# Designing an antibody Fv against Acinetobacter TonB

Target, Acinetobacter protein TonB: MQKQTAETTQKSTQQNTSVPEEKFDVSNYKPANKAPPKYPEQALDRRLEGDCTIAYTVNAQGRVENPKAQGDCHPLFVRPALQAAKQFQYQPRKVNGQAVAVQNVKNTFQFRLAGAS

Starting Fv, with heavy (HC) and light (LC) chains each numbered sequentially: VH: DVQLQESGPSLVKPSQTLSLTCSVTGDDIDYMPSSWIRKFPGNRLEYMGYVLNEEIKSYNPSLKSRISITRDTSKNQYYLDLNSVTTEDTATYYCANLFEGYWGQGTLVTVSA VL: DIVLTQSPATLSVTPGNSVSLSCRASQSVGFFFHWYQQKSHESPRLLIKYADTLDSGIPSRFRGRGRGTRFRLSINSVETEDFGMYFCQQMNSKYLTFGGGTKLEIK

The two are predicted to dock like this:
Amino acid sequence: MQKQTAETTQKSTQQNTSVPEEKFDVSNYKPANKAPPKYPEQALDRRLEGDCTIAYTVNAQGRVENPKAQGDCHPLFVRPALQAAKQFQYQPRKVNGQAVAVQNVKNTFQFRLAGAS
Amino acid sequence: DVQLQESGPSLVKPSQTLSLTCSVTGDDIDYMPSSWIRKFPGNRLEYMGYVLNEEIKSYNPSLKSRISITRDTSKNQYYLDLNSVTTEDTATYYCANLFEGYWGQGTLVTVSA
Amino acid sequence: DIVLTQSPATLSVTPGNSVSLSCRASQSVGFFFHWYQQKSHESPRLLIKYADTLDSGIPSRFRGRGRGTRFRLSINSVETEDFGMYFCQQMNSKYLTFGGGTKLEIK
């Protein structure tokens, strides 16, 4: 039995910070409760796998803004990856007690089939 | 329940820019490759281009110097600009999602002096 | 560019008979391939998506098969409403392309 899965790999970058002494570990800036994207039926039926990186801003409320599929993303995976990214919720980053936006957060969704060699 | 509708002029003079609008309902253009296609007299279809975003786009090389496809996501619309038209650009123009196979009804554009 | 070559250019058939249309790609397109029907004064209608999957609402007398470079569209027991143009399309490369079409006409 083929197990369908889609995984996420998150990358975060801090483009502009007003607090240079506090390091922000973008590799640990992850959504609180993320659901995997839906595996597209046409790709599943043909056993296609792939990656789709979505870049976005996480606003001061911890919500995803302006998600944009990157050039690695095959069109078949764009819709499910964007839909999943739009549902992400983050704990807002705080600098000196104030919630701030985080630019250029990236998440790579990995569409993989169980048992693939 | 996805509907695409072309709008714009039916007559354009040579050397002008042909500008068309595609209005989309039932789908969000953030998720779809926004394509333009034309059908010449004699039933030949020509892919013109698509844009999903700045990172994912394609223009037919034969049109690359004259074509621009842009979007307004707040209106869920996308646009075709084809510069410097000639009578050879007379065709029925369609907007479509060529990966899902949804097409608008088409609009005939005649380029004539 | 991937060139799609459709054959035959014109196919004459008596209603009730079955036909098969061919489309060949100059390079492999895998299953990234659609079949459309287009009648006079109408937009293209998706028949077969991704080489072999019947689109919703399309009669089961239509069947697509093939993968890679060779594709066929079969119509069992052609009906009068089936006459018109048939186009193939690939979307495996950066620049999408269409075949030149096959005209299905009454014999």

All structures and binding effects here are computational predictions, not experimental measurements.

## CDR-H1 and the light-chain side

Does HC D27Y with LC K49S hurt or help predicted binding? It hurts greatly. HC Asp27 forms a salt bridge with target Arg79, while LC Lys49, in the framework, only grazes target Gln42. The variant cannot be placed reliably on TonB. Losing the charge pair is a plausible cause, though the mutations are not tested separately.

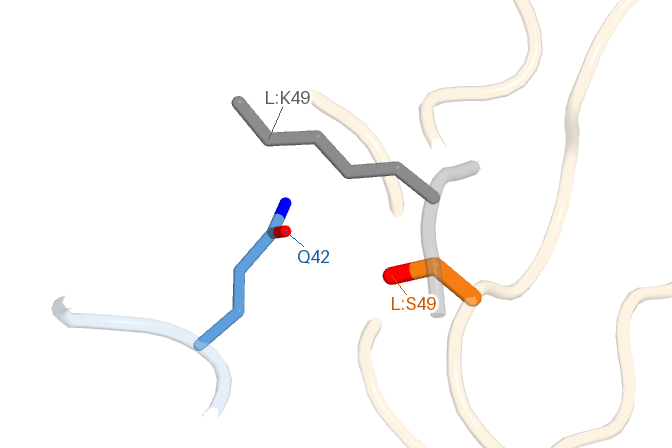
LC K49S near target Gln42, with the old side chain gray, the new one orange and the target blue. The close-ups each come from a single predicted structure, whose polar contacts are dashed; the text counts only contacts that most of the models share.

Is the LC G30S/F33L variant expected to bind less well than the parent sequence, our best so far? No, it binds better in the prediction and becomes the parent. Neither CDR-L1 position touches TonB steadily before or after, and HC Glu55 loses its packing against target Gln70. The contacts do not explain the gain.

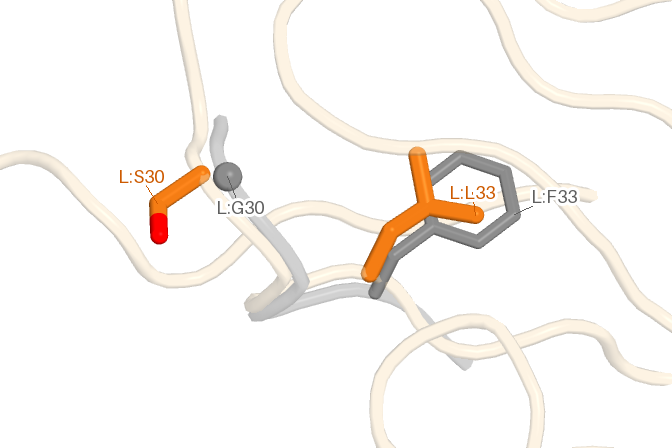
LC G30S/F33L, with no target residue close enough to draw.

Good or bad for predicted binding: HC D27F/Y31F/N53K with LC Y50F? Very bad. The parent's HC Asp27 pairs with target Arg79, HC Tyr31 hydrogen-bonds to target Lys86, and HC Asn53 bonds to the backbone of target Ala69. LC Tyr50 lies against target Gln42 and Leu76. No dependable complex emerges, perhaps because so many polar groups change together.

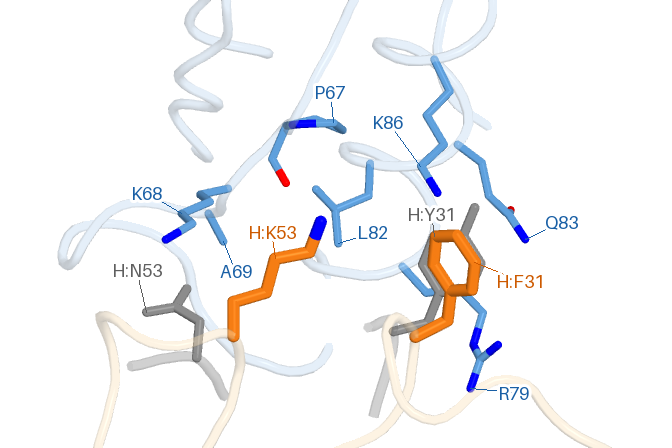
HC Y31F/N53K laid onto the parent's pose, near target Lys68, Ala69, Arg79 and Lys86.

## CDR-H2 and CDR-L2

Does predicted binding drop with HC I56V and LC D52Y? No, it climbs sharply, and both mutations are carried forward. HC Val56 keeps isoleucine's contact with target Gln70 and adds Gly71. LC Tyr52 trades a salt bridge with target Arg46 for packing, plausible because an aromatic ring can lie along arginine's flat end. HC Pro33 and HC Tyr50 also reach target Pro75, and HC Phe99 reaches target His74. Neither mutation can take sole credit.

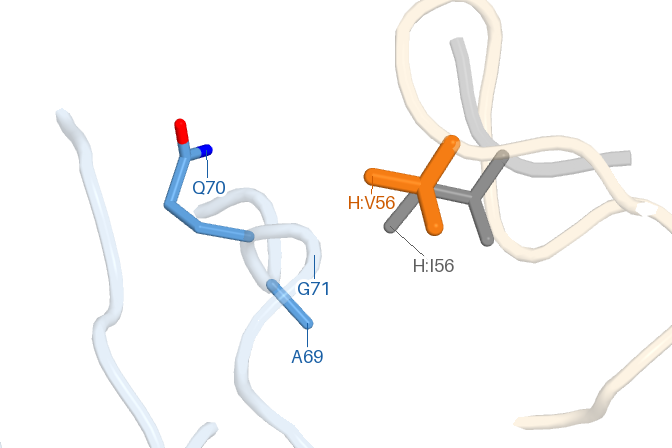
HC I56V beside target Ala69, Gln70 and Gly71.

Does HC N53Q with LC Y50T/Y52K/M91S outperform the parent sequence in predicted binding? No, it falls far short. HC Gln53 retains the bond to target Ala69, but the pose shifts. LC Thr50 bonds to the backbone of target Asp45 while giving up tyrosine's packing against target Gln42 and Leu76. LC Lys52 loses target Arg46, possibly through charge repulsion, and LC Ser91 loses a backbone hydrogen bond to target His74.

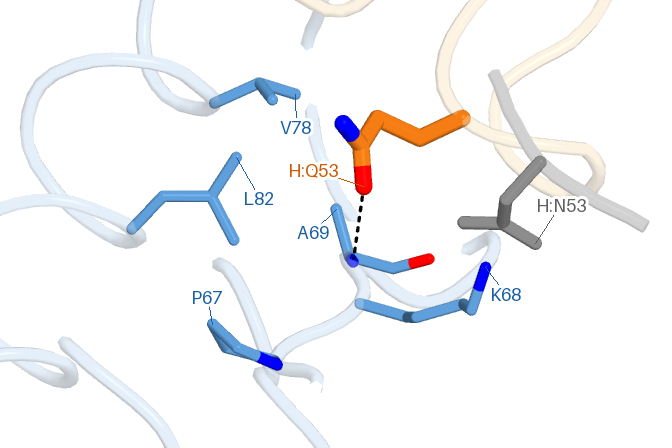
HC N53Q near target Lys68, Ala69 and Val78.

If we make HC N53W and LC Y52K, do we lose predicted affinity? Yes, it falls steeply. HC Asn53 touches target Lys68 and bonds to Ala69, while LC Tyr52 rests on target Arg46. The variant's placement is uncertain, but tryptophan may crowd the target loop, and lysine may repel the arginine.

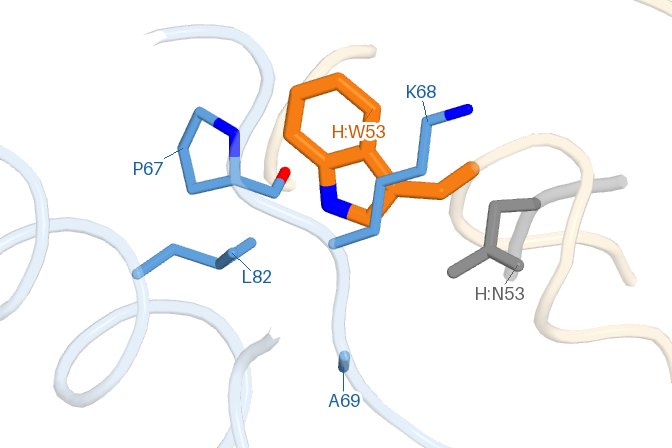
HC N53W near target Pro67, Lys68, Ala69 and Leu82.

Does HC D30V/E54D/F99R with LC Y50L hurt or help modelled binding? It hurts badly. HC Asp30 only brushes target Leu82, but HC Glu54 pairs with target Lys68, HC Phe99 covers target His74 and Pro75, and LC Tyr50 spans target Gln42, Arg46 and Leu76. Without a reliable new pose, the shortened acid and lost rings are only suspects.

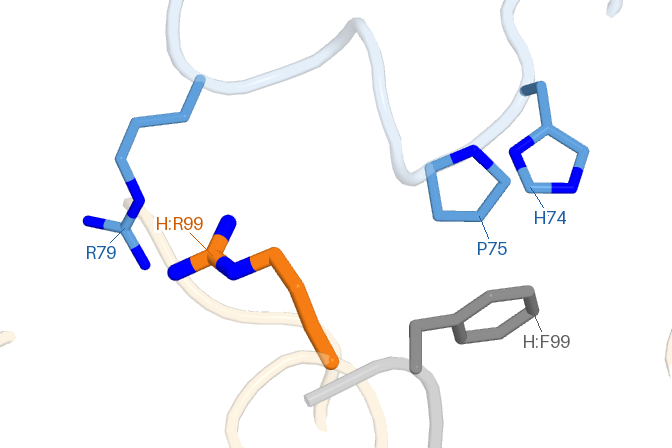
HC F99R laid onto the parent's pose, near target His74, Pro75 and Arg79.

Is LC Y52D/M91L predicted to bind less well than the parent sequence? Yes, less well. LC Asp52 restores the salt bridge to target Arg46 in place of ring packing, and LC Tyr50 stops packing there too. LC Leu91 lacks the backbone bond to target His74, which also loses HC Phe99 and LC Phe32. The charge pair apparently cannot make up for these losses.

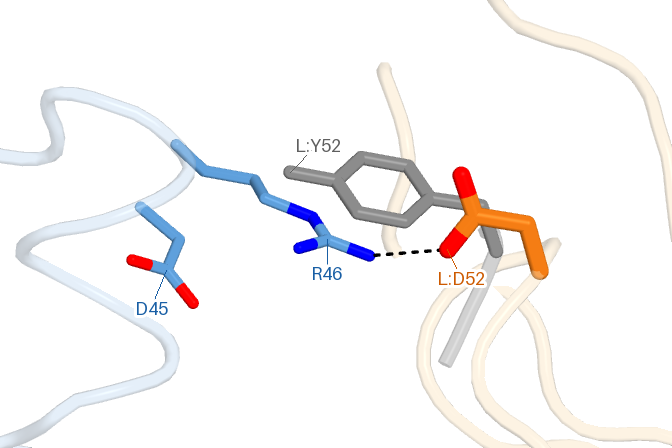
LC Y52D beside target Asp45 and Arg46.

Good or bad for computed binding: HC Y50P/E54R? Very bad. HC Tyr50 touches target Pro75, and HC Glu54 pairs with target Lys68. The variant finds no convincing position. Arginine would put like charges together, and proline may distort CDR-H2.

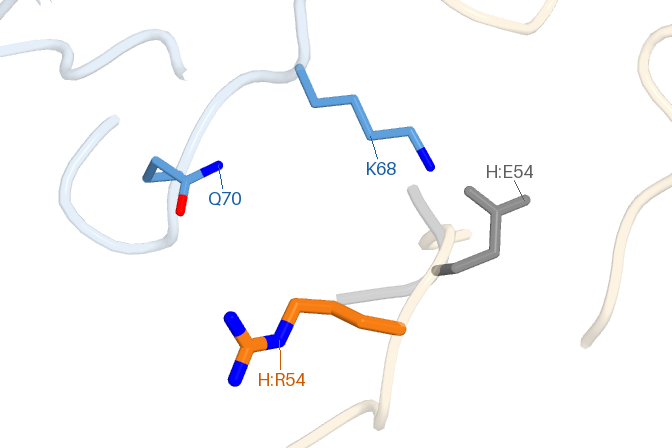
HC E54R laid onto the parent's pose, near target Lys68 and Gln70.

Does predicted binding drop with HC V56R and LC Y52D? Yes, sharply. HC Arg56 keeps valine's contacts and adds hydrogen bonds to the target backbone at Gly71 and Cys73. LC Asp52 swaps packing for a salt bridge with target Arg46. However, HC Pro33 and HC Tyr50 leave target Pro75, and HC Glu54 loses its bridge to target Lys68. The new polar contacts seem not to cover those costs.

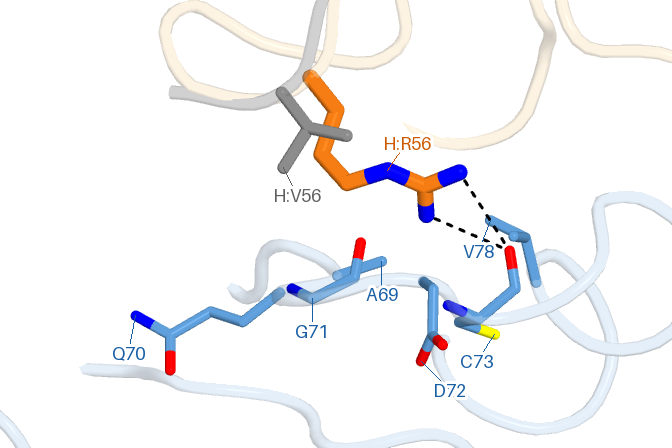
HC V56R near target Gln70, Gly71 and Cys73.

## CDR-H1 and its neighbors along the target helix

Does HC D30G/Y31P outperform the parent sequence in modelled binding? No, it underperforms. HC Tyr31 lies along target Arg79, Leu82, Gln83 and Lys86, whereas proline reaches only Arg79. HC Gly30 gives up a faint contact with target Leu82, and HC Asn53 slips off target Lys68. Reduced coverage of the helix probably contributes.

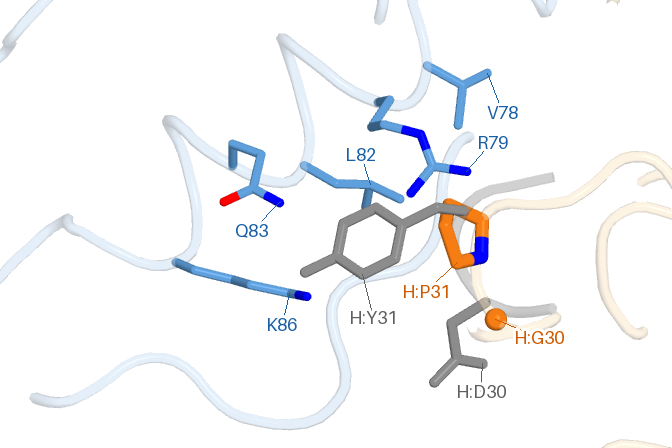
HC D30G/Y31P near target Arg79, Leu82, Gln83 and Lys86.

If we make HC Y31W/E54W, do we lose predicted affinity? Yes, a great deal. HC Trp31 covers the same helix residues as tyrosine but lacks its hydrogen bond to target Lys86. HC Trp54 touches target Lys68 but cannot replace the salt bridge, and HC Val56 leaves target Gln70 and Gly71. This extra bulk appears to fit poorly.

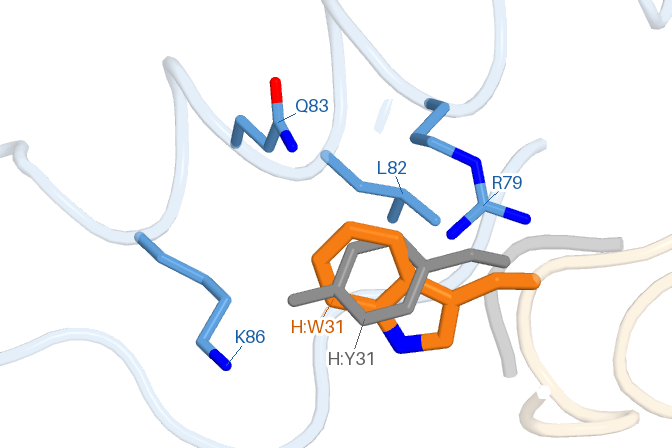
HC Y31W beside target Arg79, Leu82, Gln83 and Lys86.

Does HC P33F/E55H/V56M with LC V29I hurt or help predicted binding? It helps, giving a new parent sequence. HC Phe33 keeps target Pro75 and adds Val78. HC His55 settles against target Gln70, which glutamate only grazed. Flexible HC Met56 leaves target Gly71 and spans Ala69, Gln70, Cys73 and Val78, while LC position 29 still makes no steady contact. Fuller nonpolar packing may explain the shared gain, despite losses that include the HC Tyr31 bond to target Lys86.

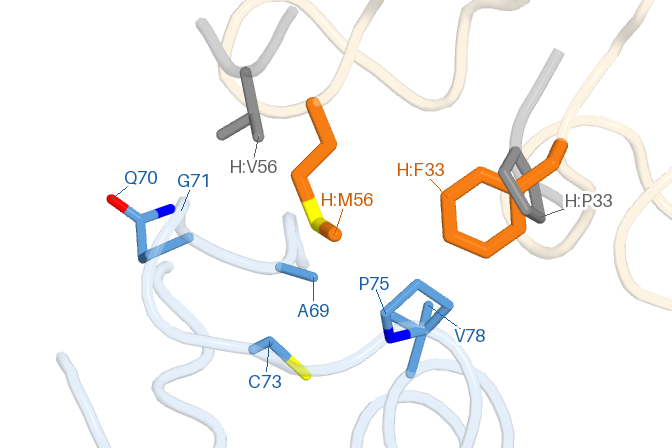
HC P33F/V56M near target Ala69, Gln70, Cys73, Pro75 and Val78.

## Around target Pro75, Val78 and Arg46

Is HC F33T/L52N with LC Y50S/Y52D expected to bind less well than the parent sequence? Yes, far less well. HC Phe33 and HC Leu52 meet target Val78, and both LC tyrosines lean on target Arg46. No trustworthy pose results; the smaller polar replacements probably strip packing from both patches.

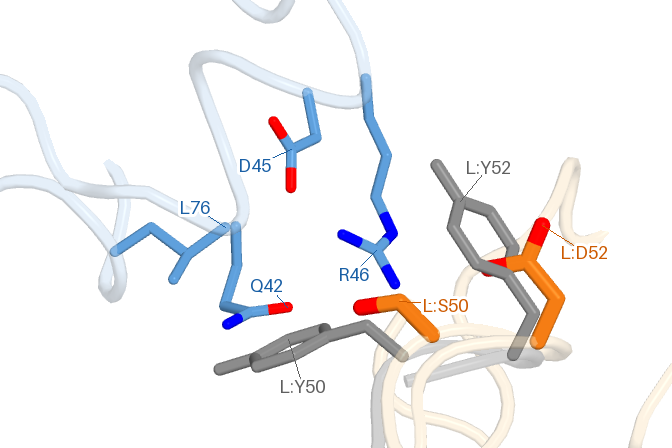
LC Y50S/Y52D laid onto the parent's pose, near target Gln42, Arg46 and Leu76.

Good or bad for predicted binding: HC F33I/E54T? Bad. HC Ile33 holds target Pro75 but misses Val78, and HC Met56 loses target Gln70 and Cys73. HC Thr54 gives up the salt bridge to target Lys68, which now sits near the likewise positive HC Arg71. Both shorter reach and poorer charge balance may matter.

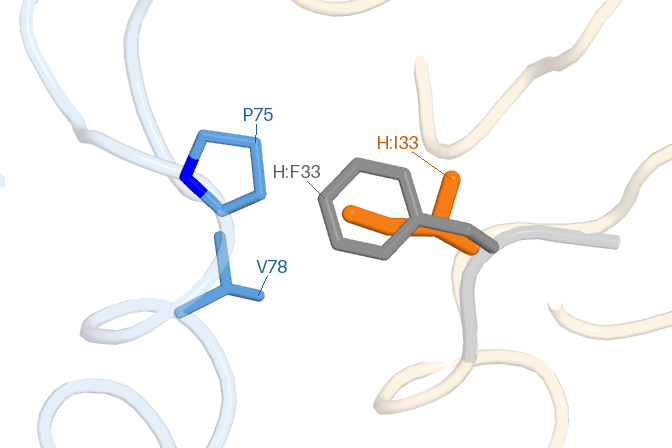
HC F33I beside target Pro75 and Val78.

Does computed binding drop with HC Y31Q/F99G? Yes, steeply. HC Gln31 hydrogen-bonds to target Arg79 and still touches Leu82, but covers less helix than tyrosine. HC Gly99 has no side chain to rest on target Pro75, and HC Met56 leaves target Val78. A new contact between LC Met91 and target Pro75 apparently cannot compensate.

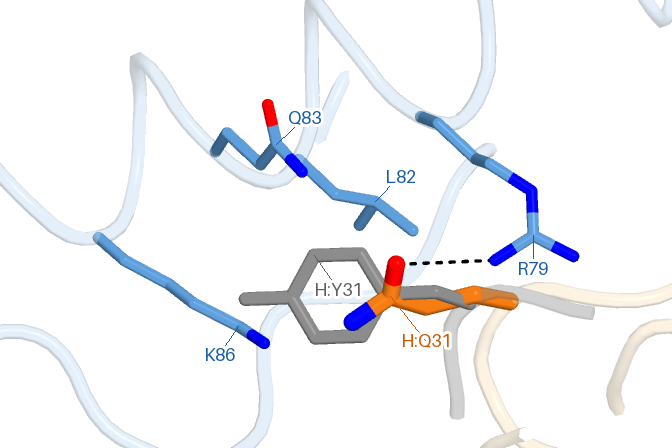
HC Y31Q beside target Arg79, Leu82, Gln83 and Lys86.

Does HC D27Y/Y31F/E100S with LC Y52E outperform the parent sequence in predicted binding? No, it does much worse. HC Asp27 and HC Glu100 both form salt bridges with target Arg79, which HC Tyr31 also touches, and LC Tyr52 covers target Arg46. The new arrangement is uncertain, but removing both HC acids is a likely contributor.

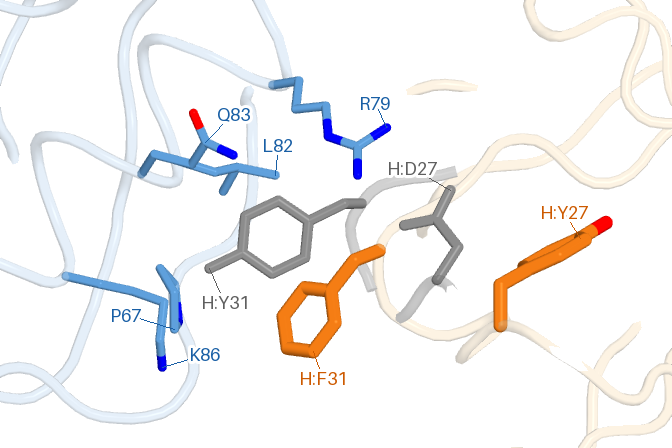
HC D27Y/Y31F near target Arg79, Leu82, Gln83 and Lys86.

If we make HC L52P and LC Y52E, do we lose predicted affinity? Yes, it falls. HC Pro52 loses leucine's contact with target Val78. LC Glu52, despite its complementary charge, only skims target Arg46, where tyrosine packed. Either loss could account for the decline.

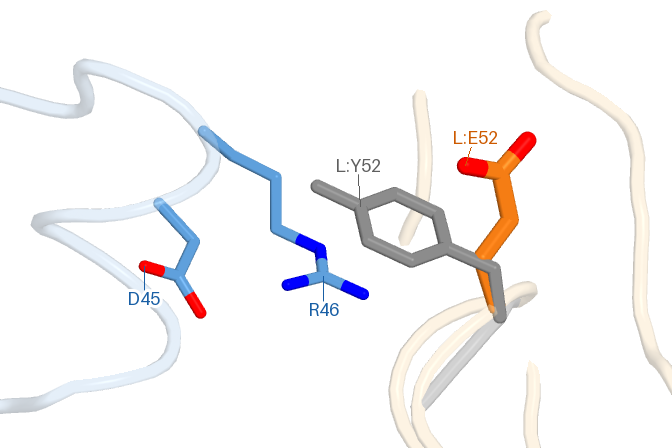
LC Y52E beside target Asp45 and Arg46.

## The whole interface

The best design combines HC P33F/E55H/I56M with LC V29I/G30S/F33L/D52Y. Its interface is confidently modelled, and it is predicted to bind far better than the start.

Final sequence: VH: DVQLQESGPSLVKPSQTLSLTCSVTGDDIDYMFSSWIRKFPGNRLEYMGYVLNEHMKSYNPSLKSRISITRDTSKNQYYLDLNSVTTEDTATYYCANLFEGYWGQGTLVTVSA VL: DIVLTQSPATLSVTPGNSVSLSCRASQSISFFLHWYQQKSHESPRLLIKYAYTLDSGIPSRFRGRGRGTRFRLSINSVETEDFGMYFCQQMNSKYLTFGGGTKLEIK

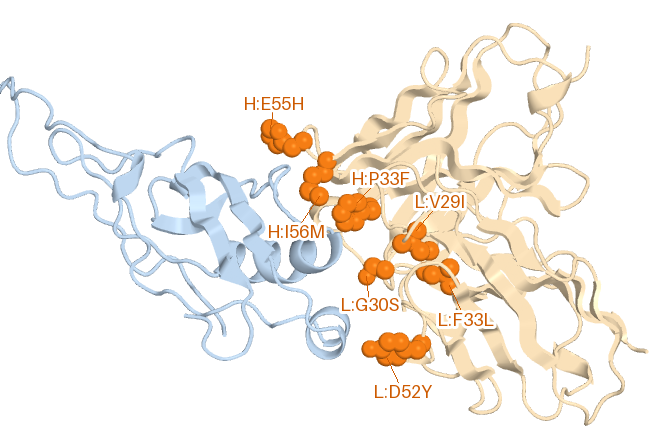
The final complex, with TonB pale blue, the Fv pale orange and side chains that differ from the start as orange spheres.

Every step combines mutations, so preferences at single positions are inferences. Along the target helix, the predictions favor acids at HC 27 and 100 for target Arg79, and tyrosine at HC 31 across target Arg79, Leu82 and Gln83. Around target Pro75 and Val78, they favor sizeable nonpolar side chains: HC Phe33, Leu52, Met56 and Phe99.

At the neighboring target loop, they favor HC Glu54 opposite target Lys68, compact HC Asn53 for the backbone of target Ala69, and HC His55 against target Gln70. On the light-chain side, they favor aromatic rings, with LC Phe31, Tyr50 and Tyr52 around target Arg46, and LC Phe32 against target Leu48 and His74. LC Thr53 adds hydrogen bonds to target Gln42 and Arg46.

The predictions argue against removing the acids that face target Arg79 and Lys68, putting a charge at LC 52, introducing proline at HC contact positions, or trading broad packing for extra hydrogen bonds.